The target is an iron-sulfur cluster assembly accessory protein from Chloroflexota.

Target sequence: MAETPTVEPIVRFTDEAYAKLSEIISGHANPVAGLRLQITSREGGQFHHLLSLVEDGAQAEGDLKIEAGDICVFTDQRSAPYLRNVEVHYFEEGDERGLEFRNPNPLWTDPREFQIQDLFDQFINPQISAHGGRIELIAVEGRTAYVEFSGGCVGCGMINVTLQQGVEVAVKENVPDIDQIVDATDHNSGTNPYYQPSKK

Starting nanobody, numbered sequentially rather than by an antibody scheme: EVKLVESGGGLVQPGGSLRLSCAASGSISITYIMGWYRQTPGKQRDLVADIRSNGSTNYGDSVKGRFTISRDNTKNTVYLQMNSLKPEDTAVYYCYGFFQNFRRYWGQGTQVTVSS

All structures and effects on binding described here are computed predictions, and none comes from a laboratory measurement.

What does N54L+R103Y, with one mutation in CDR2 and one in CDR3, do to the starting nanobody?

It is predicted to impair binding, so the starting design remains the incumbent. The binder's Asn54 hydrogen-bonds to the backbone of the target's Ser26 and Gly27, while Arg103 only grazes the target's Glu96 and Arg97. Leucine cannot form side-chain hydrogen bonds, which may matter, but the mutant cannot be placed reliably on the target and neither mutation can be blamed alone.

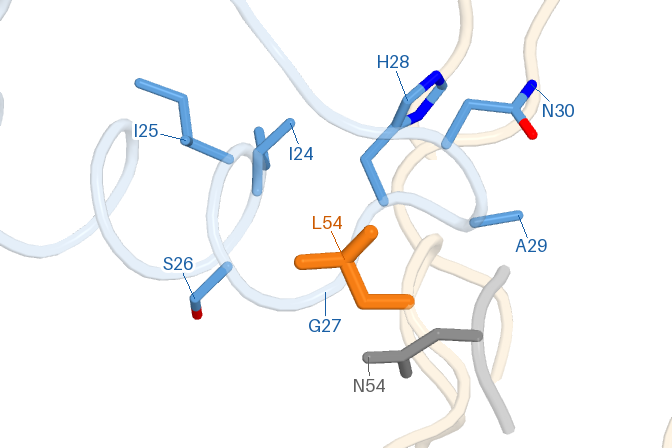
N54L is overlaid on the incumbent's pose near target Ser26 and Gly27, with the old side chain gray, the new one orange and target residues blue. Only one of the repeated predictions is pictured each time, with dashes for its possible hydrogen bonds; the discussion ignores those that don't recur across predictions.

How does Y32H+R104N, which alters CDR1 and CDR3, compare?

This mutant outperforms the start by a wide margin in silico and becomes the incumbent. His32 rests against the target's Ile24 and Leu53, just as tyrosine does. Arg104 holds a positive charge beside the target's Arg97, whereas neutral Asn104 hydrogen-bonds to the backbone of target Asp95 and Arg97. The binder's Tyr96 also gains contact with that arginine. Trading repulsion for hydrogen bonds is a plausible explanation, though His32 may share the credit.

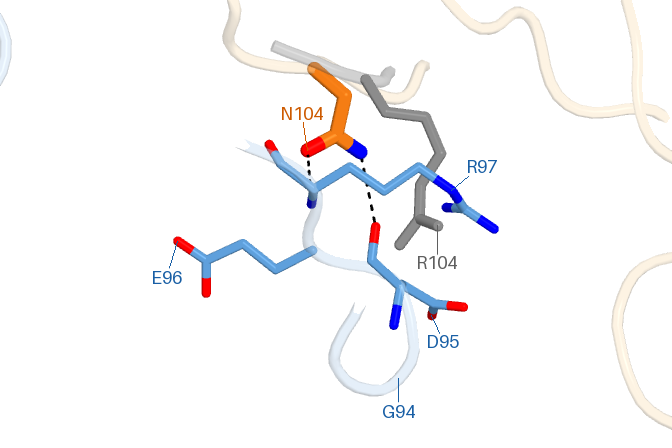
R104N is shown beside target Asp95, Glu96 and Arg97.

What happens when R103F is added in CDR3?

The mutation is predicted to be severely damaging and is dropped. Arg103 merely brushes the target's Arg97, yet with phenylalanine no dependable binding arrangement emerges. So faint a contact does not explain so large a loss.

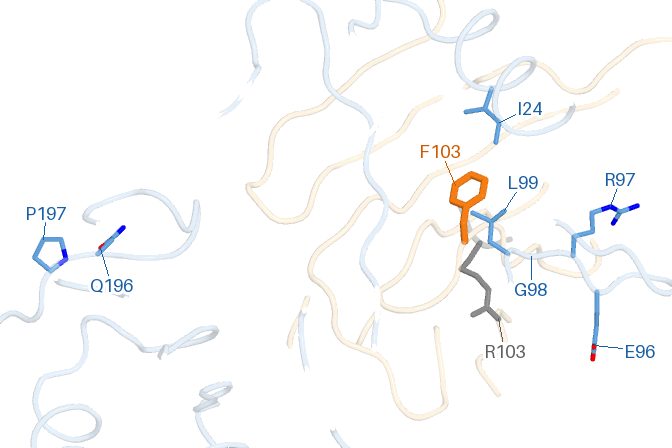
R103F is shown with target residues including Glu96, Arg97 and Gly98.

How does the incumbent respond to F98H, an exchange of rings in CDR3?

Predicted binding is greatly impaired, and Phe98 stays. The phenylalanine lies against the target's Lys20, Ile24, Tyr90 and Arg97, of which histidine keeps only Arg97. The nanobody shifts, gaining contacts with target His49, Leu50 and Leu53 but losing Tyr96's packing and an Asn104 hydrogen bond at target Arg97. Histidine may be too polar for this largely hydrophobic patch.

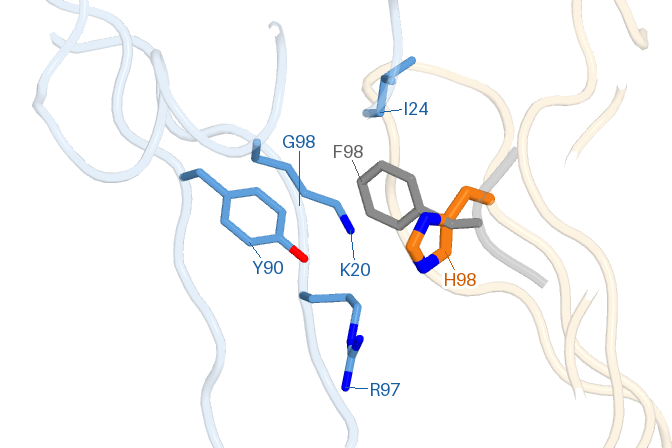
F98H is shown among target Lys20, Ile24, Tyr90 and Arg97.

And what of F98M, which puts a flexible chain at the same position?

It is predicted to improve binding and is carried forward. Met98 itself touches only the target's Ile24, but the nanobody settles differently. Framework residues Tyr37 and Trp106 gain, respectively, a hydrogen bond and packing with target Arg97, and Phe102 reaches target Leu35. Asn104 gives up its contacts with target Asp95 and Glu96. A pliable side chain that is still hydrophobic may let the surrounding residues fit better.

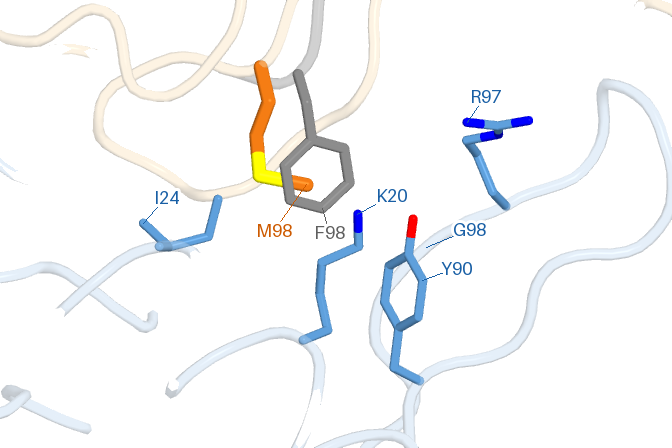
F98M is shown with target Lys20, Ile24, Tyr90 and Arg97.

What follows when I30E brings a negative charge into CDR1?

The mutation is predicted to be advantageous, giving a new incumbent. Like isoleucine, Glu30 leans on the target's His28. Elsewhere, Met98 now meets target Tyr90, and the binder's Asn101 hydrogen-bonds to the backbone of target Leu51. These gains may outweigh two new pairings of like charges, Glu30 near target Glu55 and the binder's Asp50 near target Glu23. The contacts at position 30 do not themselves account for the improvement.

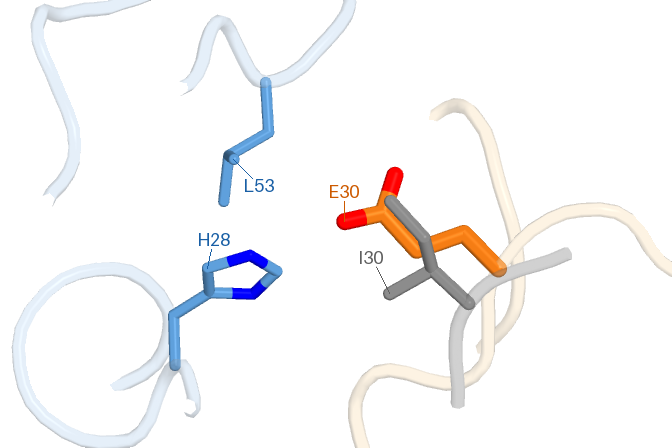
I30E is shown next to target His28 and Leu53.

How does H32I+Y96Q fare, replacing a ring in both CDR1 and CDR3?

It underperforms badly in silico, and neither mutation is kept. Ile32 preserves histidine's contacts with the target's Ile24 and Leu53, but Gln96 scarcely reaches target Arg97, against which Tyr96 packs. In CDR2, Ser53 also trades a hydrogen bond with target Gly27 for one with His28. An aromatic face suits arginine's flat, charged end, so losing Tyr96 is a reasonable suspect, although the pair does not isolate it.

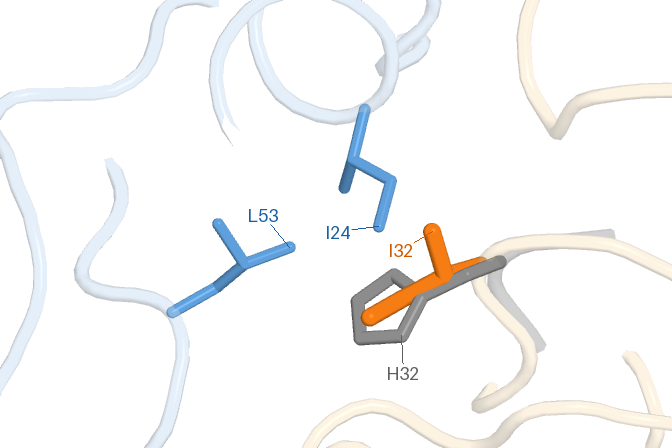
H32I is shown against target Ile24 and Leu53.

Does it matter if N104T swaps one small polar CDR3 residue for another?

Yes, it is predicted to impair binding, so the incumbent stands. Asn104 hydrogen-bonds to the target's Tyr90 and to the backbone of Arg97. Thr104 still lies against that arginine but makes neither bond. Its shorter, branched side chain probably cannot reach the partners that the amide does.

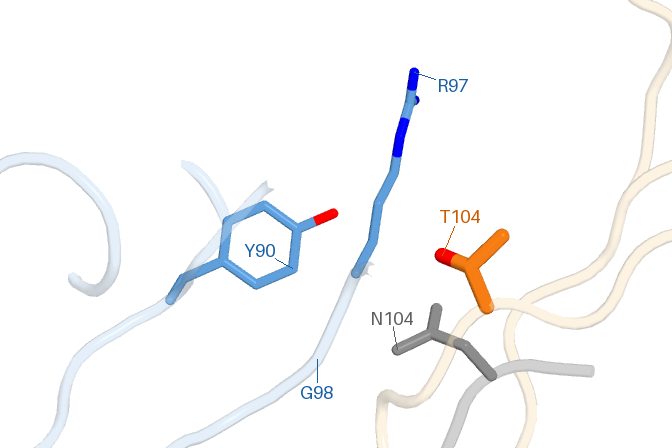
N104T is shown near target Tyr90, Arg97 and Gly98.

What is the effect of S53Y+R103P, in CDR2 and CDR3?

Heavy damage to binding is predicted, and the pair is discarded. Ser53 hydrogen-bonds to the backbone of the target's Gly27 and Ala29, while Arg103 now just skims target Leu50. The mutant has no trustworthy placement from which to read new contacts. Tyrosine could crowd the target's backbone, proline could distort CDR3, or both could contribute.

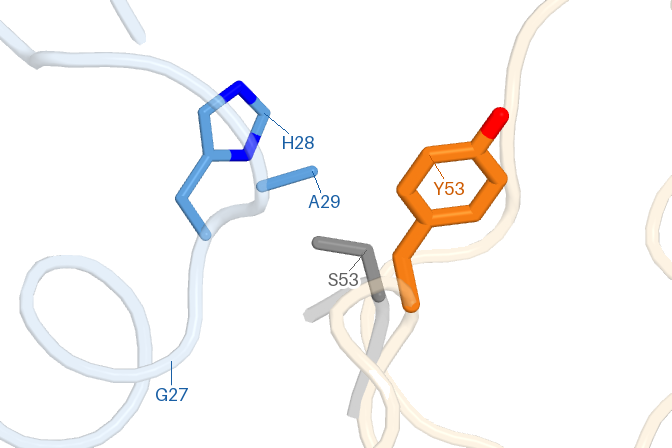
S53Y is overlaid on the incumbent's pose beside target Gly27, His28 and Ala29.

What does R52K, an exchange of basic residues in CDR2, bring about?

It is predicted to be tolerated, performing about as well as the incumbent, which keeps Arg52. Both side chains form a salt bridge with Glu23 on the target's helix and lie against Glu23 and Gly27. A positive charge on a long stalk appears to serve here, whichever residue supplies it.

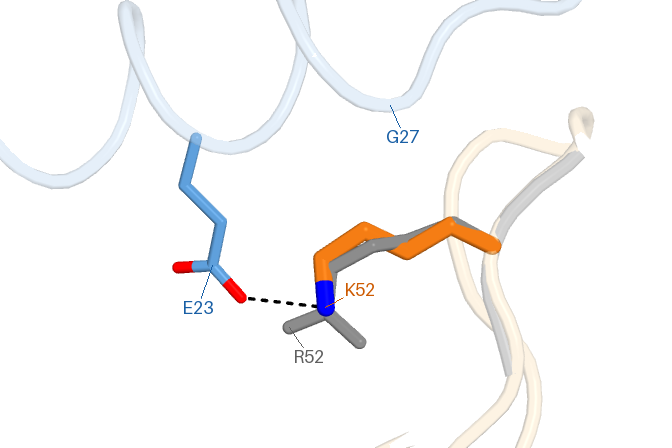
R52K is shown facing target Glu23 and Gly27.

Where does E30S+N104D stand, removing an acid from CDR1 and adding one to CDR3?

In silico it underperforms the incumbent and is set aside. Ser30 has no lasting contact with the target, so the packing against target His28 disappears. Asp104 keeps the hydrogen bond to target Tyr90 and still touches Arg97, but loses the bond to its backbone. The binder's Asn101 also lets go of target Leu50 and Leu51. Aspartate lacks asparagine's side-chain hydrogen-bond donor, which may matter more than offering Arg97 an opposite charge, though Ser30 could also be responsible.

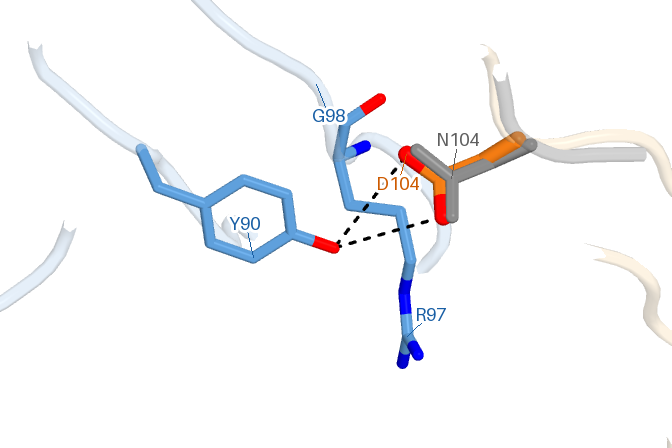
N104D is shown with target Tyr90, Arg97 and Gly98.

What comes of Y96R, at the base of CDR3?

It is predicted to impair binding sharply, and Tyr96 is retained. Tyrosine's packing against the target's Arg97 gives way to two positive charges close together, and the binder's Trp106 stops packing against target Asp95. Repulsion probably adds to the cost of removing the ring, a reading consistent with the earlier mutant carrying Gln96.

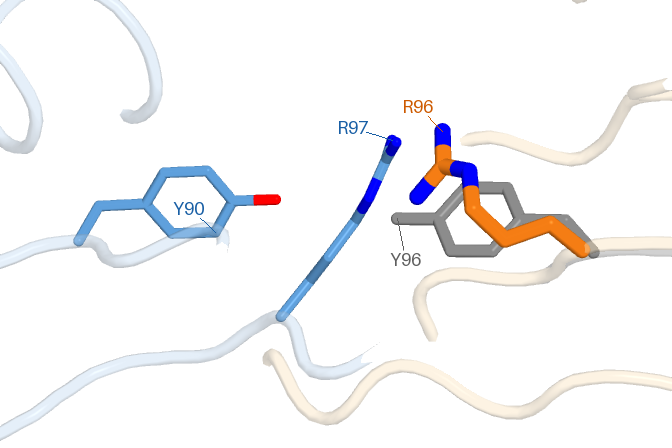
Y96R is shown beside target Tyr90 and Arg97.

How does F102L, one hydrophobic residue for another in CDR3, turn out?

The mutant falls far short of the incumbent in silico and is not adopted. Phe102 nestles among the target's Leu21, Ile24, Leu35, Leu51, Ser52 and Leu99, whereas leucine misses Leu21 and Leu35. The binder's Ile33 and Met98 also lose contact with target Ile24 and Tyr90, respectively, although His32 gains a hydrogen bond to target His28. The pocket seems to need the bulk and reach of the ring.

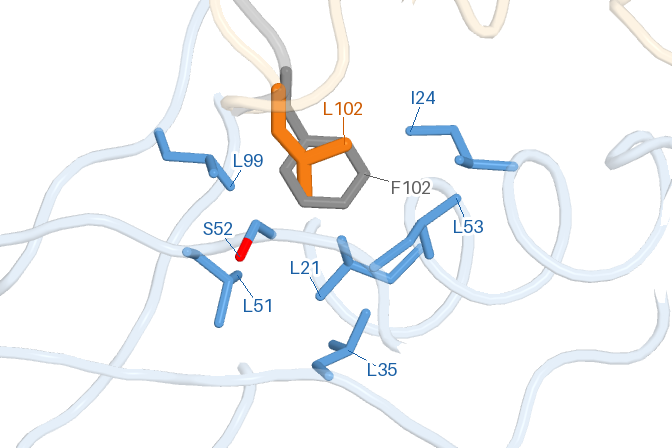
F102L is shown amid target Leu21, Ile24, Leu35, Leu51 and Leu99.

What if S53D places an acid in CDR2?

Predicted binding is essentially unchanged, and the incumbent keeps Ser53. Like serine, Asp53 hydrogen-bonds to the backbone of the target's Gly27 and Ala29, and it adds a bond to His28. The like-charge pairings at binder positions 30 and 50 vanish, but so does Phe102's contact with target Leu35. The gains and losses may roughly cancel.

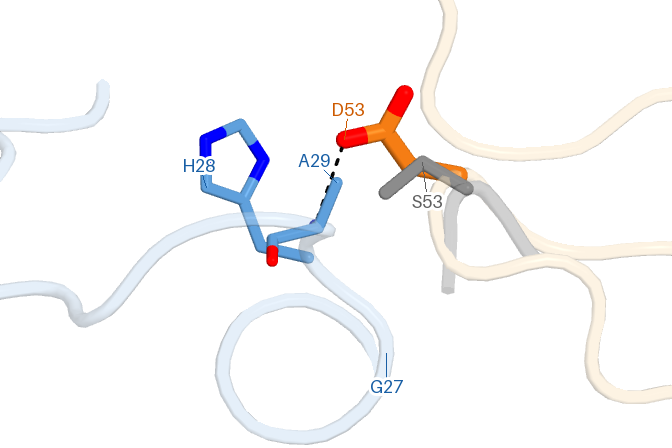
S53D is shown alongside target Gly27, His28 and Ala29.

What does R103Y do on its own?

It is predicted to be highly damaging, so Arg103 stays. The arginine has only a glancing contact with the target's Leu50, yet tyrosine leaves the nanobody without a credible docking position, as in every mutant altered here. The contacts offer no explanation, though arginine might support the shape of CDR3. This result also means that the first mutant says little about Leu54.

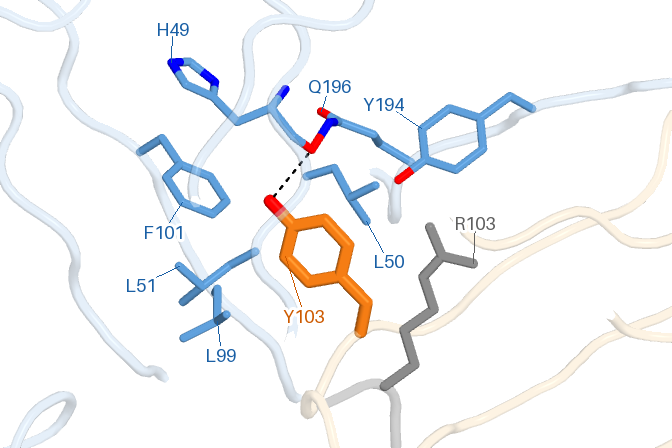
R103Y is shown with target residues including His49, Leu50 and Leu51.

How does S56Y+M98E, spanning CDR2 and CDR3, measure up?

The pair is predicted to impair binding and is not kept. Ser56 hardly meets the target's Gly27, and Tyr56 finds no consistent partner. Glu98 abandons methionine's contacts with target Ile24 and Tyr90 and only grazes Arg97. The nanobody moves, bringing Asn101 to target His49 and Leu99 while breaking Tyr37's hydrogen bond to target Arg97. As with His98, polarity in a hydrophobic patch is a likely cause, though Tyr56 cannot be excluded.

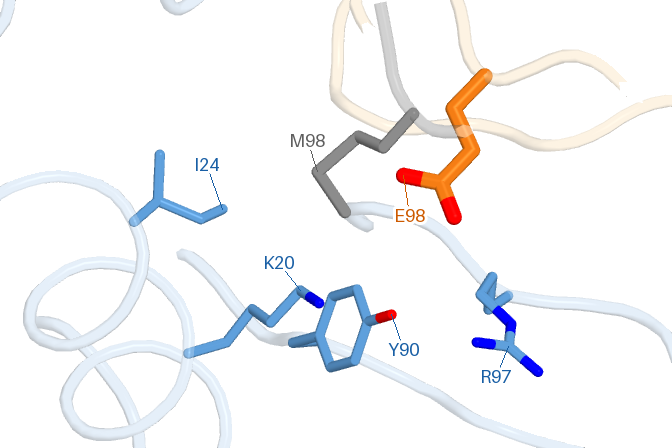
M98E is shown among target Lys20, Ile24, Tyr90 and Arg97.

The best design overall carries I30E+Y32H+F98M+R104N. It far outperforms the starting nanobody in silico, and its interface is predicted with confidence.

Final sequence: EVKLVESGGGLVQPGGSLRLSCAASGSISETHIMGWYRQTPGKQRDLVADIRSNGSTNYGDSVKGRFTISRDNTKNTVYLQMNSLKPEDTAVYYCYGMFQNFRNYWGQGTQVTVSS

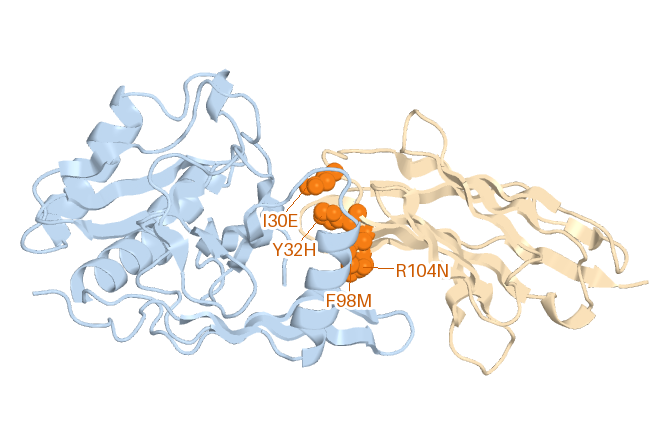
The whole final complex is shown with the target pale blue, the binder pale orange and the side chains that differ from the start as orange spheres.

The predictions favor a binder that covers the hydrophobic surface around the target's Ile24. That means a large ring at Phe102 and a flexible nonpolar chain at Met98, with His32 and Ile33 alongside. Around the target's Arg97 they favor uncharged partners: aromatic Tyr96, supported by Tyr37 and Trp106, and the hydrogen-bonding amide of Asn104.

Polar contacts complete the modelled interface. The binder's Arg45 pairs with target Asp95, and either arginine or lysine at position 52 pairs with target Glu23. A small polar residue at 53, serine or aspartate, joins Asn54 in holding the target's backbone around Gly27, and glutamate is preferred to isoleucine at 30.

The predictions argue against a positive charge at binder positions 96 or 104, threonine or possibly aspartate at 104, a polar residue at 98 and a smaller side chain at 102. They also favor leaving Arg103 in place, however little of the target it appears to touch.